# Mutating a nanobody against a LAGLIDADG homing endonuclease protein

The target was a homing endonuclease LAGLIDADG domain-containing protein from Bacillaceae.

Target sequence: MEAWEAAYIAGIIDGEGSITLTRMHESEHRRPCISIASTDKELLTYVQTLTGGSIINKKNYNPEKHKDSYTLYIKKKDDVLLLLNYITHYLRVDKKRNRAFWILKLY

Starting nanobody sequence: QVQLVESGGGLVQAGGSLRLSCAASGFSVRVYTMGWYRQAPGKQRELVAAIELGGITNYGDSVKGRFTISRGNAKNTVYLQMNSLSVEDTAVYYCARARPGSPTLYEESDVDYWGQGTQVTVSS

Here is the predicted structure of the unmutated complex.
Amino acid sequence: MEAWEAAYIAGIIDGEGSITLTRMHESEHRRPCISIASTDKELLTYVQTLTGGSIINKKNYNPEKHKDSYTLYIKKKDDVLLLLNYITHYLRVDKKRNRAFWILKLY
Amino acid sequence: QVQLVESGGGLVQAGGSLRLSCAASGFSVRVYTMGWYRQAPGKQRELVAAIELGGITNYGDSVKGRFTISRGNAKNTVYLQMNSLSVEDTAVYYCARARPGSPTLYEESDVDYWGQGTQVTVSS
């Protein structure tokens, strides 16, 4: 991943993404996850070529009034950590940058 | 817990070669910028080589063309191939991992974990 690609992805995550710790079951340790939501699937398919992960089609309960929505999820621990190490110094939303550093320190 | 364990140091004649290994545990070497520093007696510790996340390599001026850094795919290990060794290469060699979010290892302040070091001695 080139520096300009990392900066581009950081900008998308600042605006439209989430950096979270999630637990699939109560007995499991929390896992890092990055998600990006968009109504523009071509944006997510481009990002996926750089980051990996899975694109999920979100149910559209009112297609006459709302566009289809998609979410790219990056859930494999090493894929999340690798992406965070690329992008963290480009993140401009303080809470997201601080969470990214905190995840990198924990994992 | 994070550990870095160097091996492959020793005594070698000038003009000879050595391969250093840095076995990592507690993290994946592909996830961090990794590198090698060295410290000769009475000198400051200096960067020898770094391998960045995209596979870009950087070398100290005195070792360019003679040393090669690489990652071991399945063994979670970083290597330093040292060729055409001279007495000026005599030092303790340290494996280093970059701090989280740091793309480089240009300065010691970029390092968050060090190995214990392995001695390389080049005789004339």

Every structure and change in binding described here was predicted by computation, and none was measured.

## 1. Val31→Gln/Tyr32→Asn

For Val31→Gln/Tyr32→Asn, in CDR1, predicted affinity was far lower than for the starting nanobody, which remained the template. Val31 had rested against target Asp78 and Leu81, with a backbone hydrogen bond to Asn85, and Tyr32 had leaned on that same asparagine. The variant could not be placed reliably on the target. Polar amides probably made poor substitutes for these packing side chains, though neither mutation could be blamed alone.

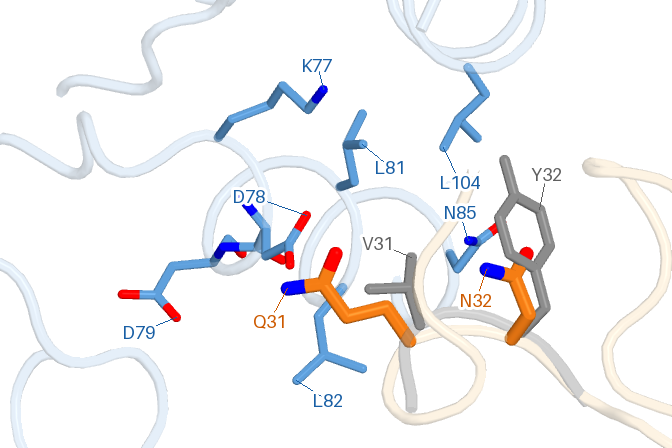
Val31→Gln/Tyr32→Asn laid onto the earlier design's pose, with old side chains in gray, new ones in orange and target residues, including Asp78, Leu81 and Asn85, in blue. Here and below, any dashes link polar atoms that lie close in one sampled model; the text follows the consensus of the predictions, so the two can differ.

## 2. Leu53→Trp

Leu53→Trp, in CDR2, produced weaker predicted binding. The leucine had lain against target Leu82, Asn85 and Tyr86, its backbone hydrogen-bonded to the tyrosine. With tryptophan, no convincing binding mode emerged. The indole may have been too bulky for this stretch of helix, and the template kept its leucine.

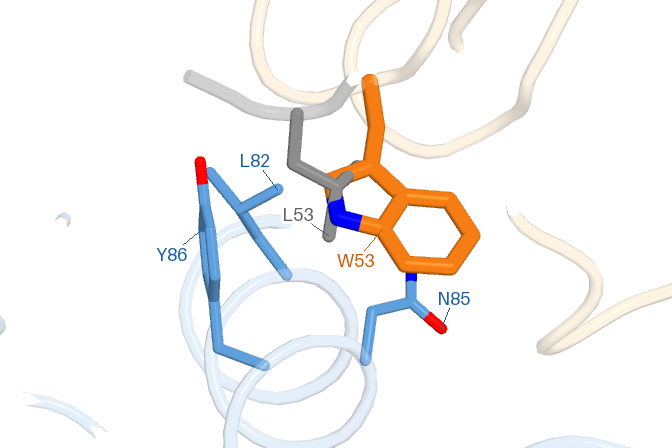
Leu53→Trp beside target Leu82, Asn85 and Tyr86.

## 3. Gly101→Leu

With Gly101→Leu in CDR3, modelled binding went down. The glycine had made a backbone hydrogen bond to target Asn85, whereas the leucine variant had no well-defined position on the target. Glycine allows a close approach and unusual backbone angles, and the loop may have needed either. The mutation was dropped.

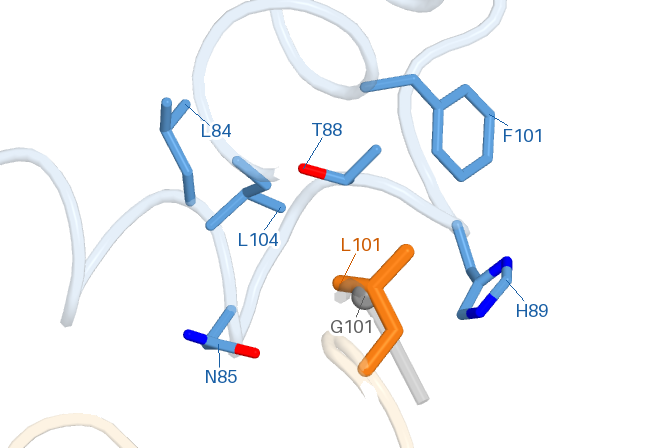
Gly101→Leu among target residues including Asn85, Thr88, His89 and Phe101.

## 4. Val31→Ser

The Val31→Ser variant lost a great deal of predicted affinity and was discarded. Valine's contacts with target Asp78, Leu81 and Asn85 gave way to a complex too uncertain to interpret. Since binder Tyr32 was untouched, changing position 31 was enough by itself to do serious damage. Serine could in principle offer the same backbone hydrogen bond, so the missing nonpolar surface was the likelier cause.

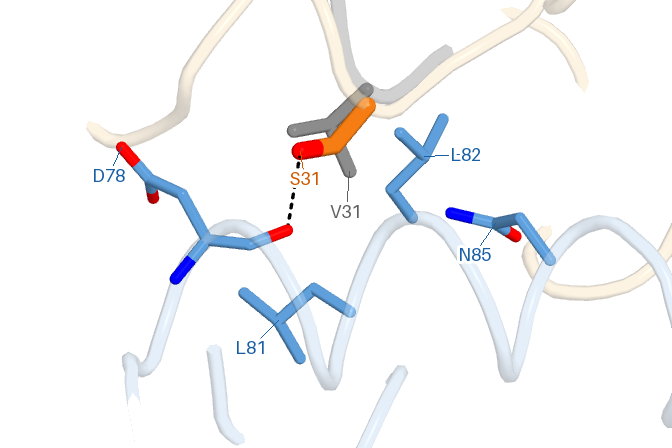
Val31→Ser with target Asp78, Leu81, Leu82 and Asn85.

## 5. Tyr106→Arg

The Tyr106→Arg variant was predicted to bind the target better, and it became the template. Neither tyrosine nor arginine at this CDR3 position kept up any contact with the target, so the contacts did not explain the gain. An effect on loop conformation or overall charge was possible.

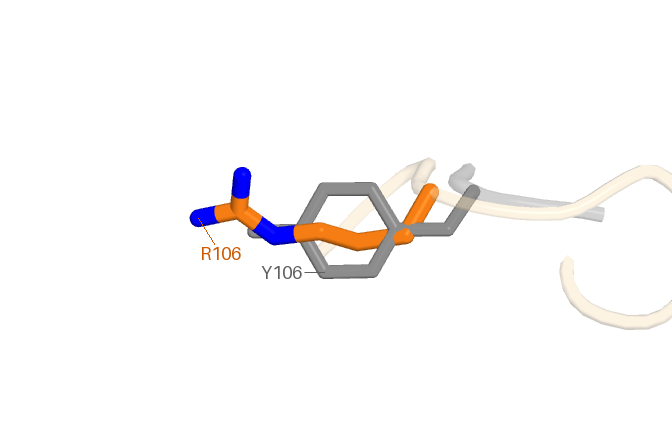
Tyr106→Arg, with no target residue near enough to be drawn.

## 6. Gly101→His

Computed binding by the Gly101→His variant trailed far behind that of the new template. There, the glycine backbone was hydrogen-bonded to target His89 as well as Asn85; with histidine, the nanobody found no dependable orientation. Aliphatic and polar aromatic replacements had now both fared poorly, suggesting a constraint of space or backbone shape. Glycine stayed.

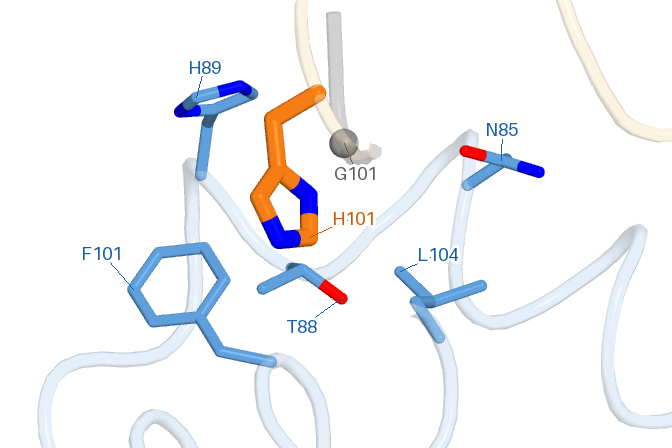
Gly101→His with target Asn85, Thr88, His89, Phe101 and Leu104.

## 7. Tyr32→Trp

For Tyr32→Trp, predicted affinity was higher than the template's. The CDR1 tyrosine had rested on target Asn85 and hydrogen-bonded to the backbone of Leu104. Tryptophan kept the Asn85 contact and exchanged the hydrogen bond for packing against Leu104. A broader ring against a nonpolar residue was apparently worth more than the hydroxyl. Trp32 joined Arg106 in the template.

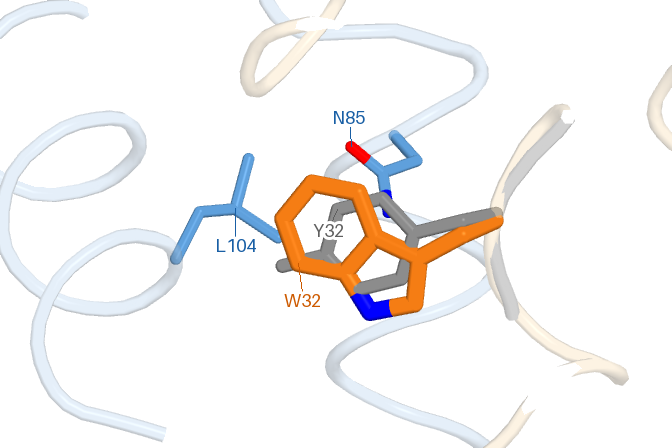
Tyr32→Trp beside target Asn85 and Leu104.

## 8. Val31→Thr

What Val31→Thr produced was weaker modelled binding, so valine was retained. Both residues sat against target Asp78 and Leu82 and made the backbone hydrogen bond to Asn85, leaving no lost contact to account for the result. Threonine has nearly the shape of valine, with a hydroxyl in place of a methyl, so the cost plausibly came from partly burying a polar group.

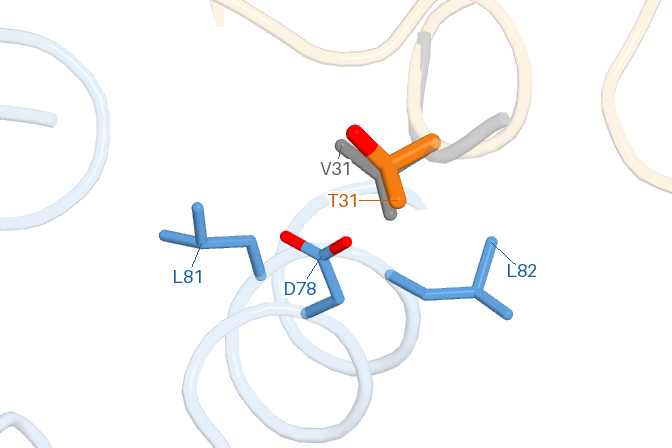
Val31→Thr with target Asp78, Leu81 and Leu82.

## 9. Ser28→Arg

When Ser28→Arg was made in CDR1, predicted binding stayed about where it was. Serine had hydrogen-bonded to target Asp78, while arginine only grazed it. The opposite charges formed no salt bridge, and the serine's bond seemed dispensable. The template was unchanged.

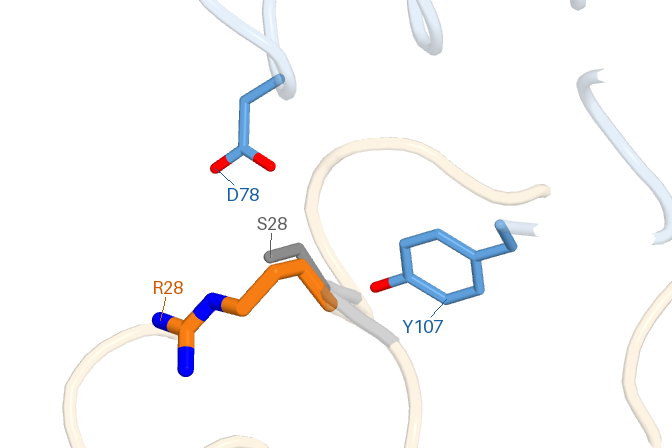
Ser28→Arg with target Asp78 and Tyr107.

## 10. Leu53→Ser/Pro103→Glu

The Leu53→Ser/Pro103→Glu variant suffered a large loss of computed affinity and was set aside. Leu53 had covered target Leu82, Asn85 and Tyr86, and Pro103 in CDR3 had rested against target His89. After the mutations, no trustworthy complex was obtained. Both replaced a nonpolar contact residue with a polar one, a likely source of the loss, but their shares could not be separated.

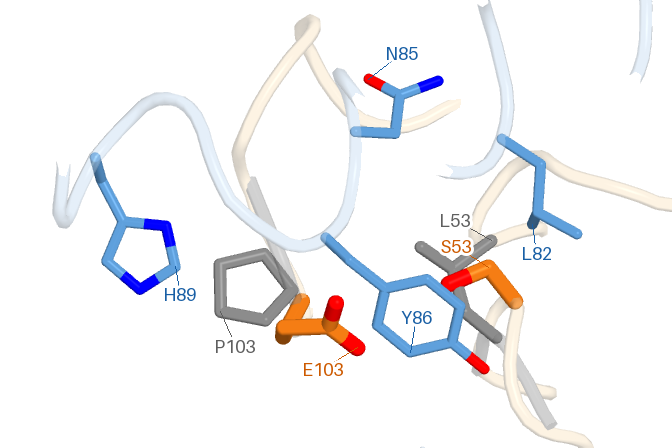
Leu53→Ser/Pro103→Glu laid onto the earlier design's pose, with target Leu82, Asn85, Tyr86 and His89.

## 11. Gly26→Leu

The Gly26→Leu variant was expected to bind about as well as the template, and it was not carried forward. Glycine at this CDR1 position made only glancing contact with target Tyr107, a loop residue, and leucine did no more. The added hydrophobic surface apparently found little to cover at the rim of the site.

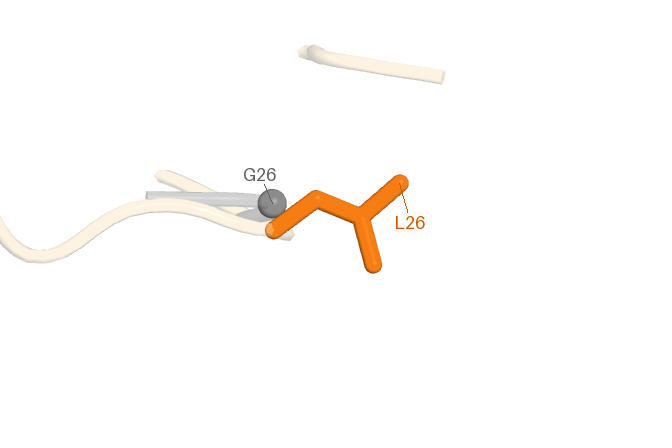
Gly26→Leu, with no target residue close enough to be shown.

## 12. Val31→Tyr

Predicted binding by the Val31→Tyr variant fell far short of the template's. Tyrosine preserved valine's packing with target Asp78 and Leu82 and the backbone bond to Asn85, and it added contact with Leu81 and a hydrogen bond to Asp78. The contacts alone therefore did not explain the loss. Fitting a large ring into a space suited to valine may have strained the interface, and Val31 stayed.

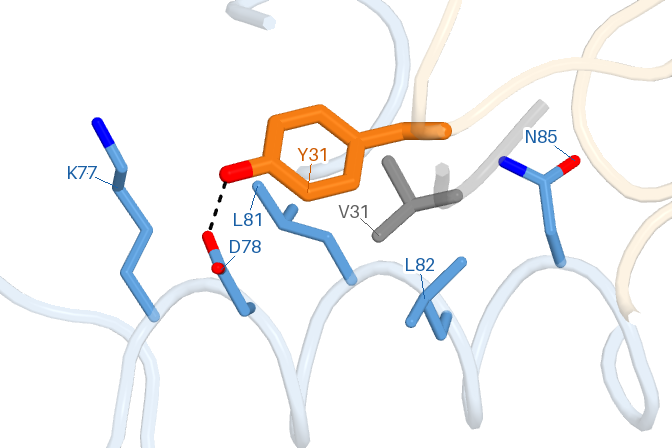
Val31→Tyr with target Lys77, Asp78, Leu81, Leu82 and Asn85.

## 13. Leu53→Asn

For Leu53→Asn, modelled affinity was lower than the template's. Asparagine still lay against target Leu82 and Tyr86 but lost leucine's contact with Asn85. Although similar in size, an amide is a poorer partner for a leucine and an aromatic ring. Together with the tryptophan result, this suggested that position 53 needed both moderate size and nonpolar character. Leucine was kept.

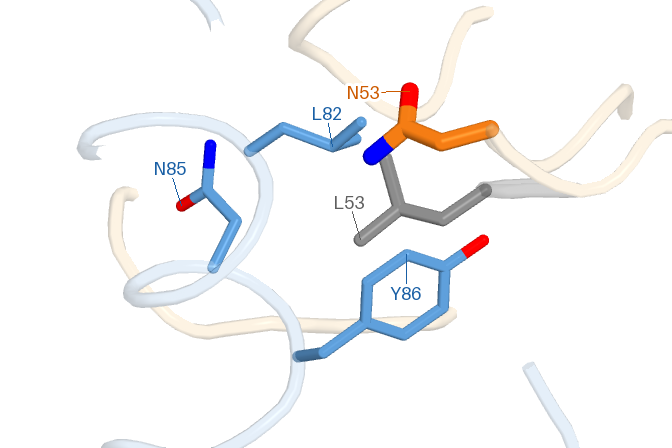
Leu53→Asn beside target Leu82, Asn85 and Tyr86.

## 14. Thr33→Ala/Ile56→Thr

Thr33→Ala/Ile56→Thr produced tighter predicted binding, and both mutations entered the template. Neither position 33 in CDR1 nor position 56 in CDR2 had a persistent contact with the target, before or after. Elsewhere, binder Pro103 actually lost its packing against target His89. The contacts left the gain unexplained, and neither mutation could be credited alone. The smaller side chains may have let neighbouring interface residues settle more comfortably.

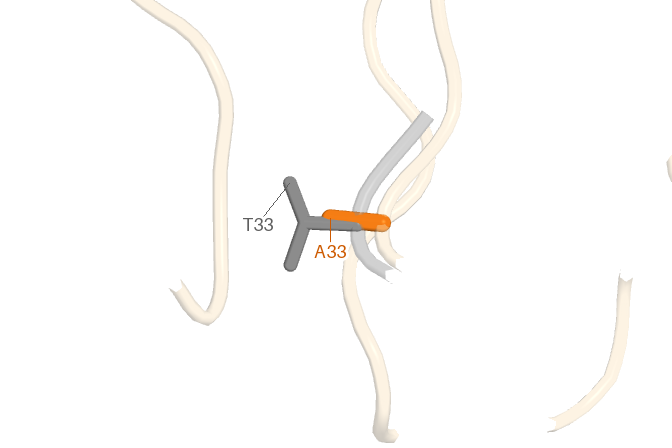
Thr33→Ala, with no target residue near enough to be drawn.

## 15. Val31→Lys

With Val31→Lys, computed binding went down sharply, and the template stood. Valine had nestled against target Asp78, Leu81 and Leu82 while its backbone bonded to Asn85; the lysine variant could not be positioned with any certainty. Any attraction to Asp78 was presumably outweighed by putting a long, charged side chain against the leucines.

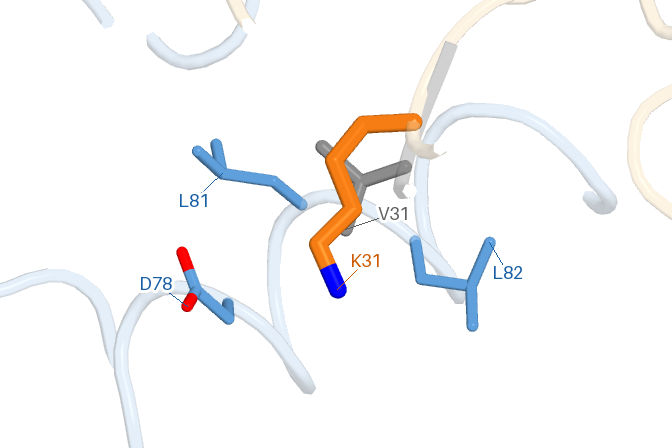
Val31→Lys with target Asp78, Leu81 and Leu82.

## 16. Gly101→Pro

The Gly101→Pro variant lost predicted affinity and was not kept. Proline pressed against target Asn85, Thr88, His89, Phe101 and Leu104 and retained the backbone hydrogen bond to His89, but the one to Asn85 disappeared. Elsewhere, binder Trp32 reached target Tyr107, binder Arg97 hydrogen-bonded to that residue's backbone, and binder Pro100 came away from target Phe101.

Proline has no backbone NH and restricts the chain's angles, either of which might have cost the Asn85 bond. The added packing apparently could not replace the fit that glycine allowed.

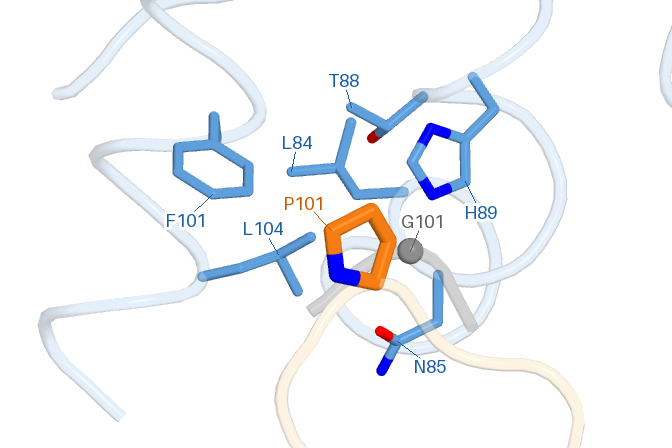
Gly101→Pro among target residues including Asn85, His89, Phe101 and Leu104.

## 17. Ser28→Arg/Ser102→Thr

The Ser28→Arg/Ser102→Thr variant was predicted to bind about as well as the template, which stayed in place. Arg28 lay against target Asp78 instead of hydrogen-bonding to it as serine had. In CDR3, Ser102 had skimmed target Asn85, and threonine brushed His89 too, while binder Pro100 lost contact with target Phe101. These changes were either minor or offset one another; the earlier result for Ser28→Arg alone favored the first reading.

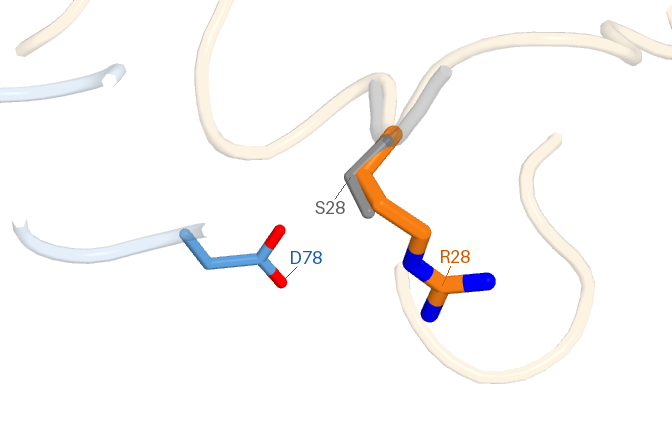
Ser28→Arg beside target Asp78.

## 18. Asp112→Glu

Modelled binding by the Asp112→Glu variant resembled that of the template, and the mutation was not adopted. The CDR3 aspartate had no lasting contact with the target, whereas the longer glutamate just reached target Lys105. Binder Arg30 also gained a salt bridge to target Asp78. Such charge pairs may have added little because they had to compete with water.

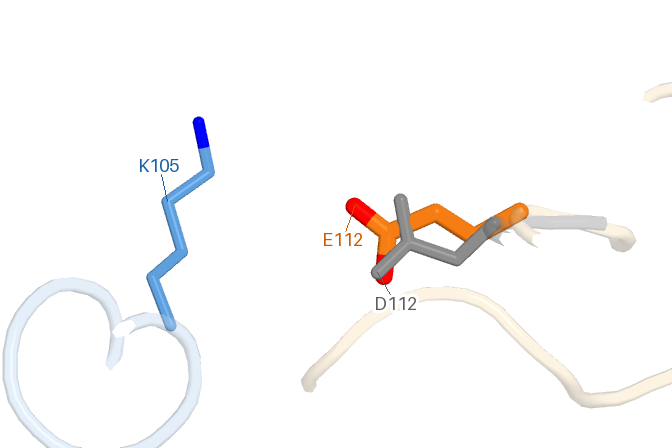
Asp112→Glu beside target Lys105.

## The best design and what the target favored

The best design came from trial 14 and carried Tyr32→Trp/Thr33→Ala/Ile56→Thr/Tyr106→Arg. It was predicted to bind far better than the starting nanobody, and its interface was modelled with confidence.

Final sequence: QVQLVESGGGLVQAGGSLRLSCAASGFSVRVWAMGWYRQAPGKQRELVAAIELGGTTNYGDSVKGRFTISRGNAKNTVYLQMNSLSVEDTAVYYCARARPGSPTLREESDVDYWGQGTQVTVSS

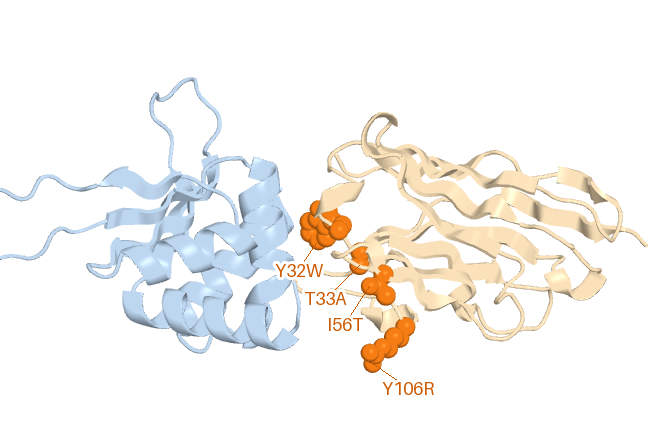
The whole final complex, with the target in pale blue, the binder in pale orange and the side chains that differ from the start as orange spheres.

The site was largely helical, and all three CDRs converged on target Asn85. The predictions favored a compact nonpolar valine at binder position 31, against target Asp78, Leu81 and Leu82; a broad aromatic tryptophan at 32, across Asn85 and Leu104; and a medium-sized aliphatic leucine at 53, against Leu82, Asn85 and Tyr86. At binder position 101 they favored glycine, whose backbone bonded to target Asn85 and His89.

Around this core, binder Arg30 formed a salt bridge with target Asp79, the backbone of binder Gly54 bonded to target Tyr86, and binder Pro100 rested on target Phe101 and Leu104. None of these was mutated, so their importance went untested. Binder positions 26, 28, 102 and 112 tolerated the changes tried without benefit, while Arg106 and the Ala33/Thr56 pair improved predicted binding without steady contacts of their own.

The predictions argued against polar, charged or oversized side chains at 31 and 53, and against replacing Gly101, even where a substitute touched more of the target. They favored keeping those close-fitting residues and enlarging the aromatic surface at 32.